The starting design is an antibody Fv directed at a bacterial monooxygenase.

Target sequence: MITAVVRYKLPSQIDHATCREHFHKIAPNFREVTGLISKHFVWSQSGWAGGVYQWEGIEDAKAFYTGPWLDGIIQRYGMKPQIDLYEVFAVTDNTSGKVELFKETVASK

Starting design: VH: QVQLVQSGAEVKKPGSSVKVSCKASGYTTIDVIFSWVRQAPGQGLEWIGGILLNKDKTNYNAKFQGRVTITVDKSTTTAYMELSSLRSEDTAVYFCARRELGLDDPPPLVWGQGTTVTVSS VL: DIQMTQSPSSLSASVGDRVTITCKASQSIIYGVAWYQQKPGKAPKFLIYADEFYGSGVPDRFSGSGSGTDFTLTISSLQPEDFATYFCQQYDGTRLTFGQGTKLEIK

Predicted structure:
Amino acid sequence: MITAVVRYKLPSQIDHATCREHFHKIAPNFREVTGLISKHFVWSQSGWAGGVYQWEGIEDAKAFYTGPWLDGIIQRYGMKPQIDLYEVFAVTDNTSGKVELFKETVASK
Amino acid sequence: QVQLVQSGAEVKKPGSSVKVSCKASGYTTIDVIFSWVRQAPGQGLEWIGGILLNKDKTNYNAKFQGRVTITVDKSTTTAYMELSSLRSEDTAVYFCARRELGLDDPPPLVWGQGTTVTVSS
Amino acid sequence: DIQMTQSPSSLSASVGDRVTITCKASQSIIYGVAWYQQKPGKAPKFLIYADEFYGSGVPDRFSGSGSGTDFTLTISSLQPEDFATYFCQQYDGTRLTFGQGTKLEIK
């Protein structure tokens, strides 16, 4: 499992309400993206926005962030997004009441 | 940019089956949904079902469940819809449509030209 | 499943008129709706998604609005080429839900 943190600075003409409304309109298009478990569409009072993604594996994440999505982000926000990928070692999910532990991806059953 | 080309018109008898093809060109991603939609003469658009290309995951309108099969050939980027046990009320224009997933500017459905299927005795 | 109820079912108007077509969802939806134009014997043509995402070559006279259950397509000054049938459409994963259509006739 991979967590990706994506951040970009909003141009001054994109305020909190504009950002929120945009994210509401595009969120459904992320359903069923290959390897995507979830995406949180996020805004900060610092004027930065982005997404926090959970991916099944790193290859799907890399393919996504180097594909058409990247060009769209650069076009909309006028900057290259900051993208940081993290290997996930454990997940505590209090909604389901489960704790998942992850090991290295080497051929395990 | 993406174009969908469908197979030609078909005339069928009741009780038979029809298989319509939809070939996509200019396309480089597997994060797409192919959908099938029909329009009977003078009627609105009716969703039949769709296939998520990357997972070969199908979903059907319950009205057609058991009579329709949607498949995709990834090597040729061709989607197929087969409708069996045809009735006269299945006479319609059958459209394929496609959309990409995971874009911040969500693209529209791209539509094929339509395939007329006529079911008559 | 969400149902989309479109009104009116048909409408007659003159060139230059302002035209409004509505879609009502059976449940509140957080997302926008798509609008399509269809001319006889042709596949639907994408116009606009929500109030923001225009199809290629779609004129400024087309606009979308609404939220929750009520959505509107407006043509601000009707042109002769705008007579067609108009559909709203909502996405739900792989499912598509369409309004039943509005036939726009030019007097």

Binder residues carry H: or L: for the heavy or light chain, target residues have no prefix, and numbering is sequential along each chain. All structures and outcomes here are computed, with no binding measurements behind them.

CDR-H3 lies against target helices at Ile26, Asn29, Pro68 and Ile73, while CDR-H1 and CDR-H2 meet the loop from Glu32 to Thr34. CDR-L1 rests on Pro28, and CDR-L2 gathers around His22 and Lys25. Each mutant is built on and compared with the incumbent, the best design so far.

## Mutant 1

Problem: How does H:K57Y/L:D92R fare?

Solution: It ranks far lower. H:Lys57 in CDR-H2 only grazes Glu32, as L:Asp92 in CDR-L3 does Arg31. Both swaps give up a complementary charge, which may matter, but the mutant has no reliable pose to confirm it.

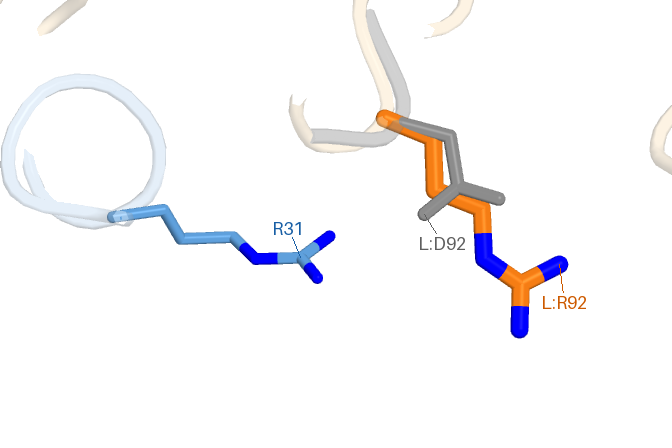
L:D92R near Arg31, overlaid on the earlier pose, with the old side chain gray, the new one orange and target residues blue. Only one of the repeated predictions is pictured each time, with dashes for its possible hydrogen bonds; the text goes by what most predictions agree on, which may be fewer bonds.

## Mutant 2

Problem: What does H:G102L/L:D51E do?

Solution: It is predicted to be severely damaging. In the incumbent, H:Gly102 in CDR-H3 hydrogen-bonds to Asn29 backbone to backbone, and L:Asp51 in CDR-L2 forms a salt bridge with Lys25. The mutant cannot be placed with confidence; so close a backbone approach may leave no room for leucine.

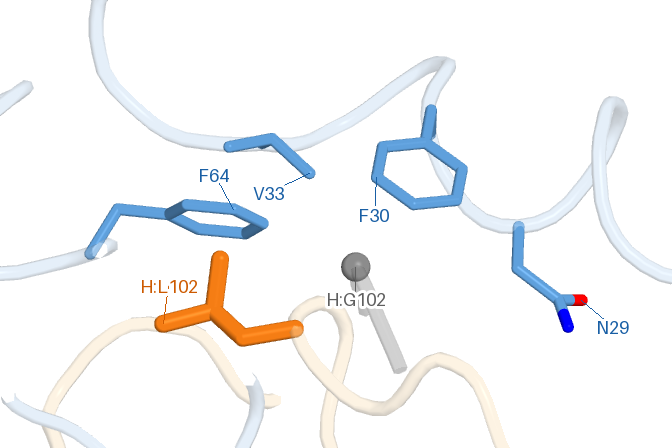
H:G102L beside Asn29, Phe30, Val33 and Phe64.

## Mutant 3

Problem: How does H:L103T/L:D51E compare?

Solution: It ranks higher and becomes the incumbent. H:Leu103 touches Pro68 and bonds to Asn29 through its backbone; the smaller, polar threonine leaves Pro68 but hydrogen-bonds to Asn29. L:Glu51 loses the Lys25 salt bridge, while H:Asp104 switches its hydrogen bond from Trp69 to His22. A hydroxyl may suit Asn29, though neither swap is isolated.

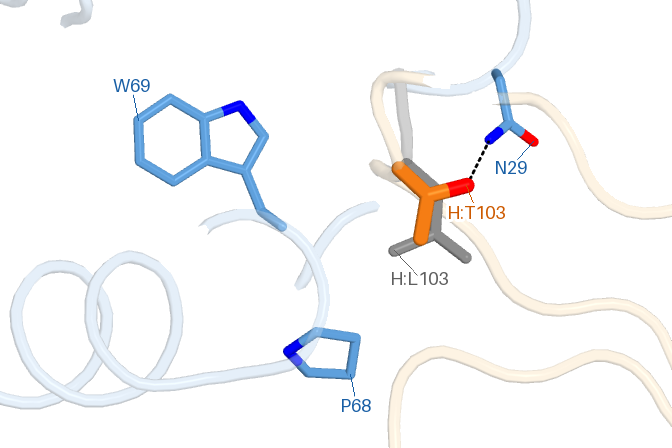
H:L103T with Asn29, Pro68 and Trp69.

## Mutant 4

Problem: What follows from H:E100S/H:G102Y?

Solution: It underperforms badly in silico, with no dependable pose. Serine may be too short to replace H:Glu100 against Pro68, and a bulky tyrosine could disrupt the backbone bond between H:Gly102 and Asn29.

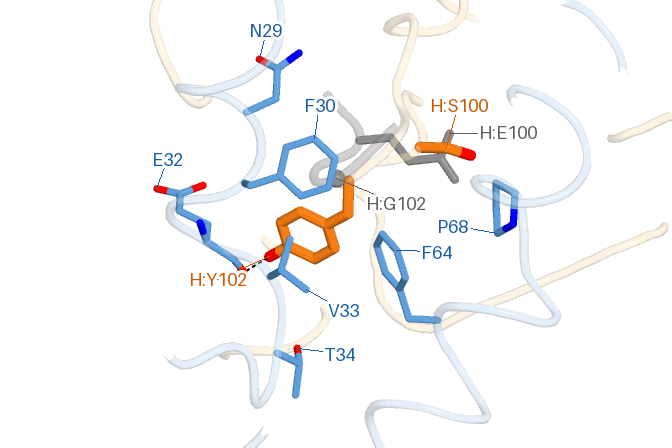
H:E100S/H:G102Y among Asn29, Phe30, Val33, Phe64 and Pro68.

## Mutant 5

Problem: Where does H:T103L/L:E52P rank?

Solution: It ranks lower. Leucine regains Pro68 and its backbone bond to Asn29. Proline, however, loses the hydrogen bond from L:Glu52 to His22 and its salt bridges with Lys25 and Arg76, suggesting that this basic patch prefers an acid.

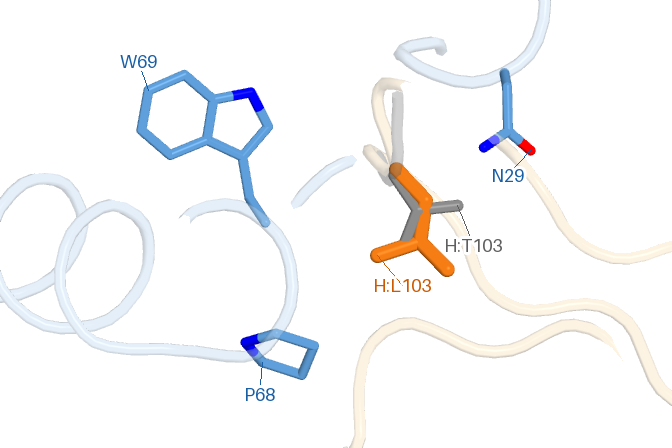
H:T103L with Asn29, Pro68 and Trp69.

## Mutant 6

Problem: What is the effect of H:K57R/H:D104E?

Solution: The pair is predicted to be advantageous and is carried forward. H:Arg57 forms a salt bridge with Glu32, where lysine has no lasting contact. H:Glu104 keeps His22 and Ile73, adding a hydrogen bond to Tyr77 and packing against Gly72. Both swaps preserve charge while extending reach, and either could explain the gain.

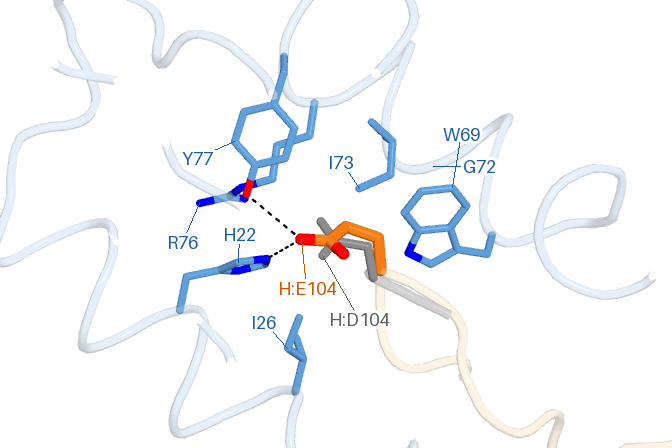
H:D104E among His22, Gly72, Ile73 and Tyr77.

## Mutant 7

Problem: How does H:I30N/H:G102I perform?

Solution: It comes out far behind in the prediction and has no convincing pose. H:Ile30 in CDR-H1 only brushes Thr34, so crowding of the glycine's bond to Asn29 by branched isoleucine seems the likelier cause.

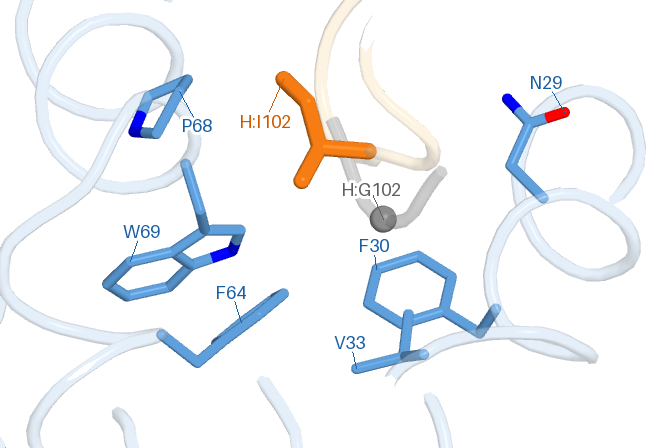
H:G102I beside Asn29, Phe30, Val33 and Phe64.

## Mutant 8

Problem: What happens with H:G102V/L:F53T?

Solution: It ranks much lower, and its placement is uncertain. Even valine may be too large where glycine meets Asn29, while threonine removes the ring that L:Phe53 sets against His22.

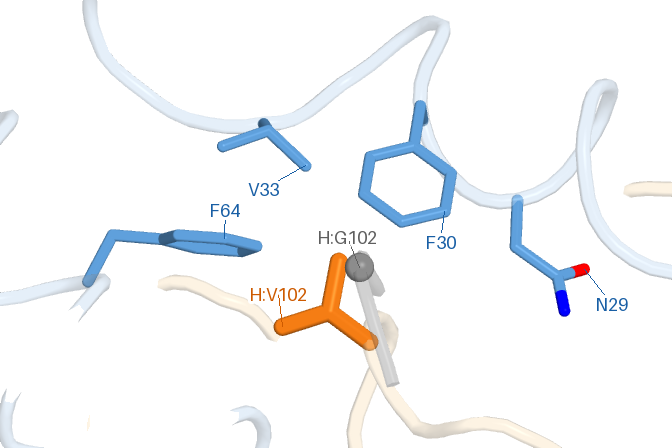
H:G102V beside Asn29, Phe30, Val33 and Phe64.

## Mutant 9

Problem: How does H:G102L/H:D105I fare?

Solution: It is predicted to bind far more weakly, and no reliable pose emerges. H:Asp105 has no stable target partner to lose, so suspicion again falls on replacing the glycine at Asn29.

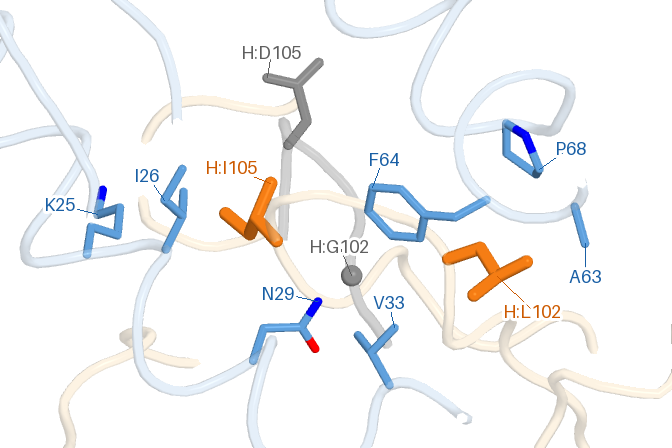
H:G102L/H:D105I with Lys25, Ile26, Asn29, Val33 and Phe64.

## Mutant 10

Problem: What does H:R99L/H:D105F do?

Solution: It underperforms in silico. H:Phe105 finds new packing against Gly72 and Gln75, but leucine cannot make the hydrogen bond that H:Arg99 in CDR-H3 gives Asn29. The added nonpolar contact apparently does not compensate.

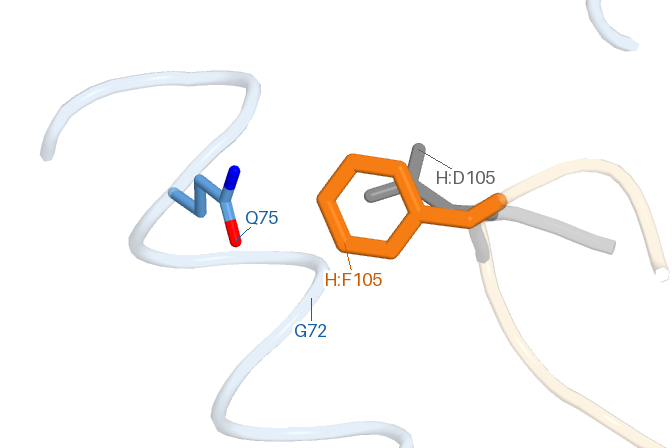
H:D105F near Gly72 and Gln75.

## Mutant 11

Problem: Where does H:L101Q/L:G93R rank?

Solution: It ranks far lower. Glutamine keeps the packing of H:Leu101 against Glu32 and adds a bond to that residue's backbone. L:Arg93 in CDR-L3 also pairs with Glu32, but presses a positive charge against Arg31, which glycine only skims. That repulsion, with hydrogen bonds lost from H:Arg99 to Asn29 and L:Glu52 to His22, may outweigh the gains.

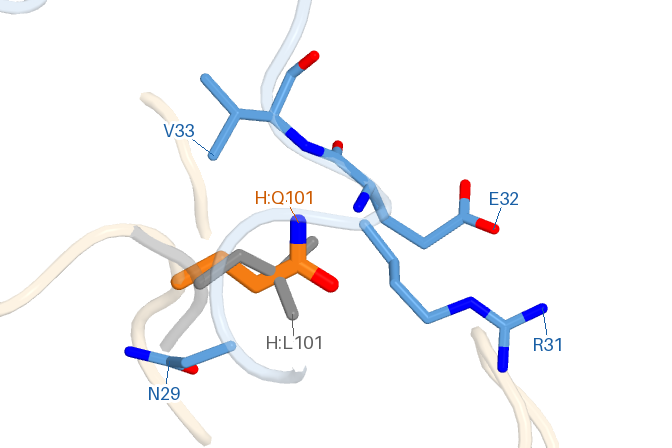
H:L101Q with Asn29, Arg31, Glu32 and Val33.

## Mutant 12

Problem: What is the effect of H:R99Y/L:Y31F?

Solution: It is predicted to be highly damaging. L:Phe31 keeps the tyrosine's contact with Pro28 and adds Lys25, but H:Tyr99 drops the bond to Asn29, and L:Glu52 loses its bond to His22. These polar losses are a plausible cause.

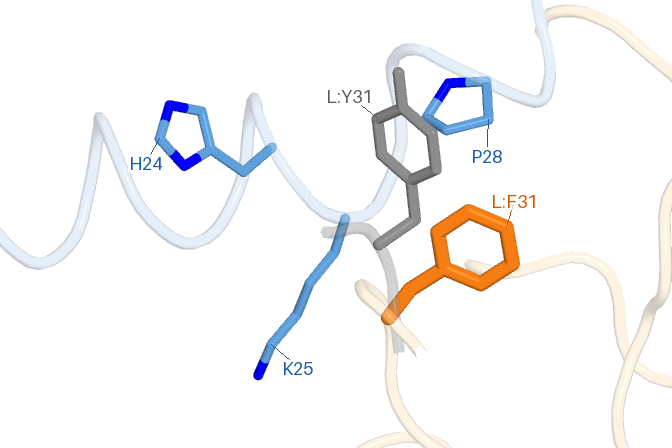
L:Y31F near His24, Lys25 and Pro28.

## Mutant 13

Problem: How does L:Y31T/L:E52D compare?

Solution: It is predicted to be tolerated, ranking about level, so the incumbent stays. L:Thr31 still meets Pro28 and adds Lys25. The shorter L:Asp52 retains the Lys25 salt bridge but releases His22 and Arg76, suggesting that those two contacts are dispensable here.

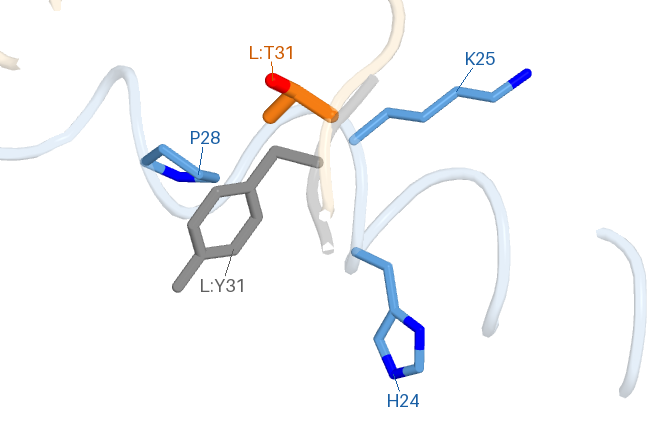
L:Y31T near His24, Lys25 and Pro28.

## Mutant 14

Problem: What happens with H:L101N/L:G93Q?

Solution: The prediction puts it far behind. L:Gln93 gains contact with Arg31 and a hydrogen bond to Glu32, but asparagine loses the leucine's packing against Glu32, and H:Arg99 lets go of Asn29. Leucine may help seat CDR-H3 in a way these polar replacements cannot.

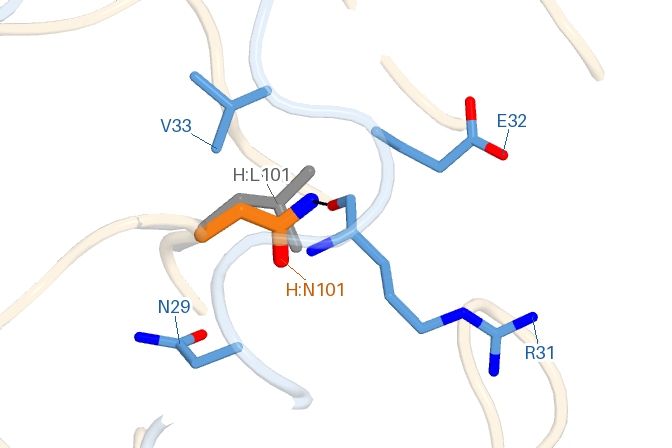
H:L101N with Asn29, Arg31, Glu32 and Val33.

## Mutant 15

Problem: How does H:R99S/L:Y31M perform?

Solution: It is predicted to bind more weakly. Methionine preserves the Pro28 contact, whereas serine seems too short to bond to Asn29 as arginine does. CDR-L2 also sheds contacts with His22 and Lys25, which may contribute.

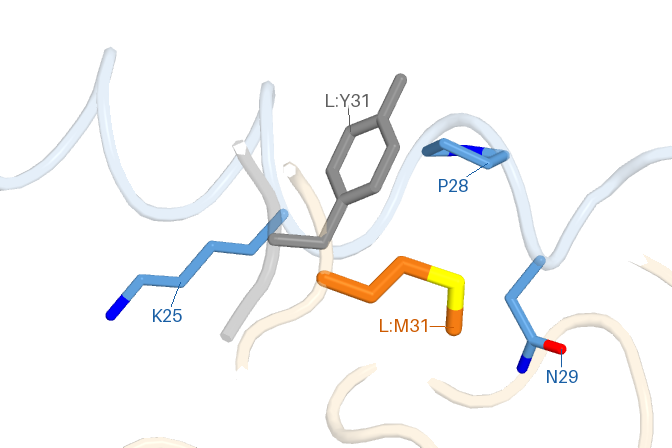
L:Y31M near Lys25, Pro28 and Asn29, with the old binder overlaid on the new pose.

## Mutant 16

Problem: What follows from H:D105I/L:Y49P?

Solution: It ranks lower. Direct contacts explain little: H:Ile105 hardly reaches Gln75, and the replaced framework residue L:Tyr49 only brushes Lys25. Proline may distort neighbouring CDR-L2, which loses hydrogen bonds to Lys25 and His22.

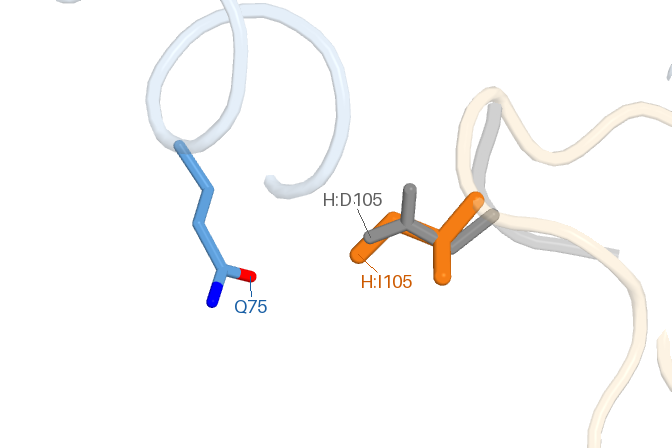
H:D105I near Gln75.

## Mutant 17

Problem: How does L:E52D/L:F53Y fare?

Solution: It comes out ahead in the prediction, and both swaps are kept. L:Asp52 holds Lys25 while giving up His22 and Arg76. L:Tyr53 stays against His22 as phenylalanine does, adds a hydrogen bond to it and touches Lys25. Since L:E52D also appears in the level-ranking mutant 13, the added hydroxyl may be what helps, though it is never tested alone.

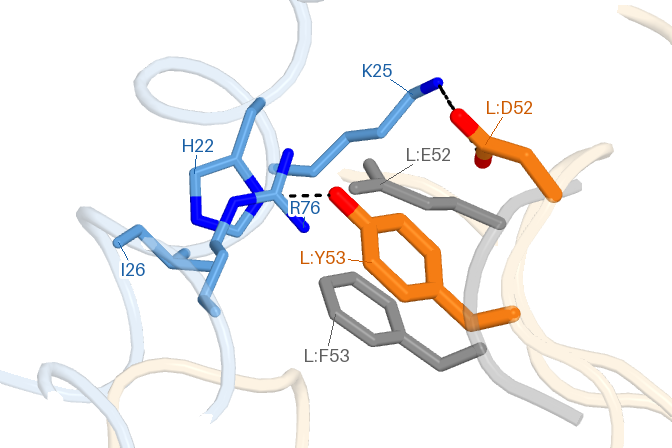
L:E52D/L:F53Y with His22, Lys25, Ile26 and Arg76.

## What the predictions favor

Mutant 17 is the overall best, carrying H:K57R/H:L103T/H:D104E/L:D51E/L:E52D/L:F53Y. It ranks far higher than the start, with moderate confidence in its modelled interface.

Final design: VH: QVQLVQSGAEVKKPGSSVKVSCKASGYTTIDVIFSWVRQAPGQGLEWIGGILLNKDRTNYNAKFQGRVTITVDKSTTTAYMELSSLRSEDTAVYFCARRELGTEDPPPLVWGQGTTVTVSS VL: DIQMTQSPSSLSASVGDRVTITCKASQSIIYGVAWYQQKPGKAPKFLIYAEDYYGSGVPDRFSGSGSGTDFTLTISSLQPEDFATYFCQQYDGTRLTFGQGTKLEIK

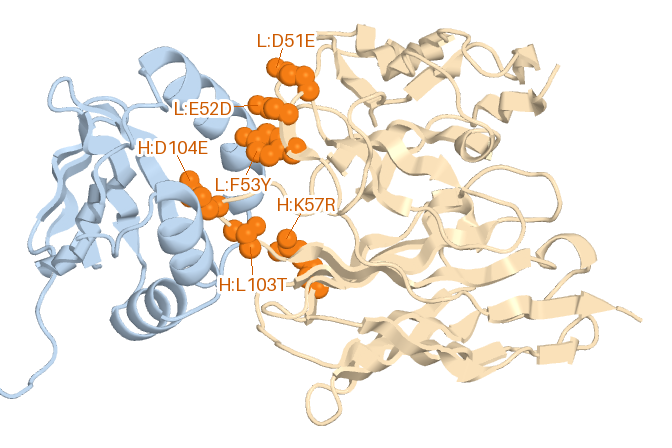
The final complex, with the target pale blue, the binder pale orange and side chains that differ from the start as orange spheres.

The predictions favor a CDR-H3 that surrounds Asn29 with hydrogen bonds from long H:Arg99, the backbone of H:Gly102 and small, polar H:Thr103, while acidic H:Glu104 spans His22 and Tyr77. Glu32 suits positive partners, H:Lys55 and H:Arg57, with nonpolar H:Leu101 alongside; H:Asp31 and H:Asn54 bond to Thr34. Lys25 suits acids, pairing with both L:Glu51 and L:Asp52 in the final model, and His22 suits the ring and hydroxyl of L:Tyr53. Contact with Pro28 survives several replacements of L:Tyr31.

Because every swap comes with a partner, blame on single positions remains an inference. The clearest warning is against adding a side chain to H:Gly102, as every such mutant ranks far lower. The predictions also discourage replacing H:Arg99, putting proline in or beside CDR-L2, and making H:Leu101 polar while enlarging L:Gly93, even when new contacts appear.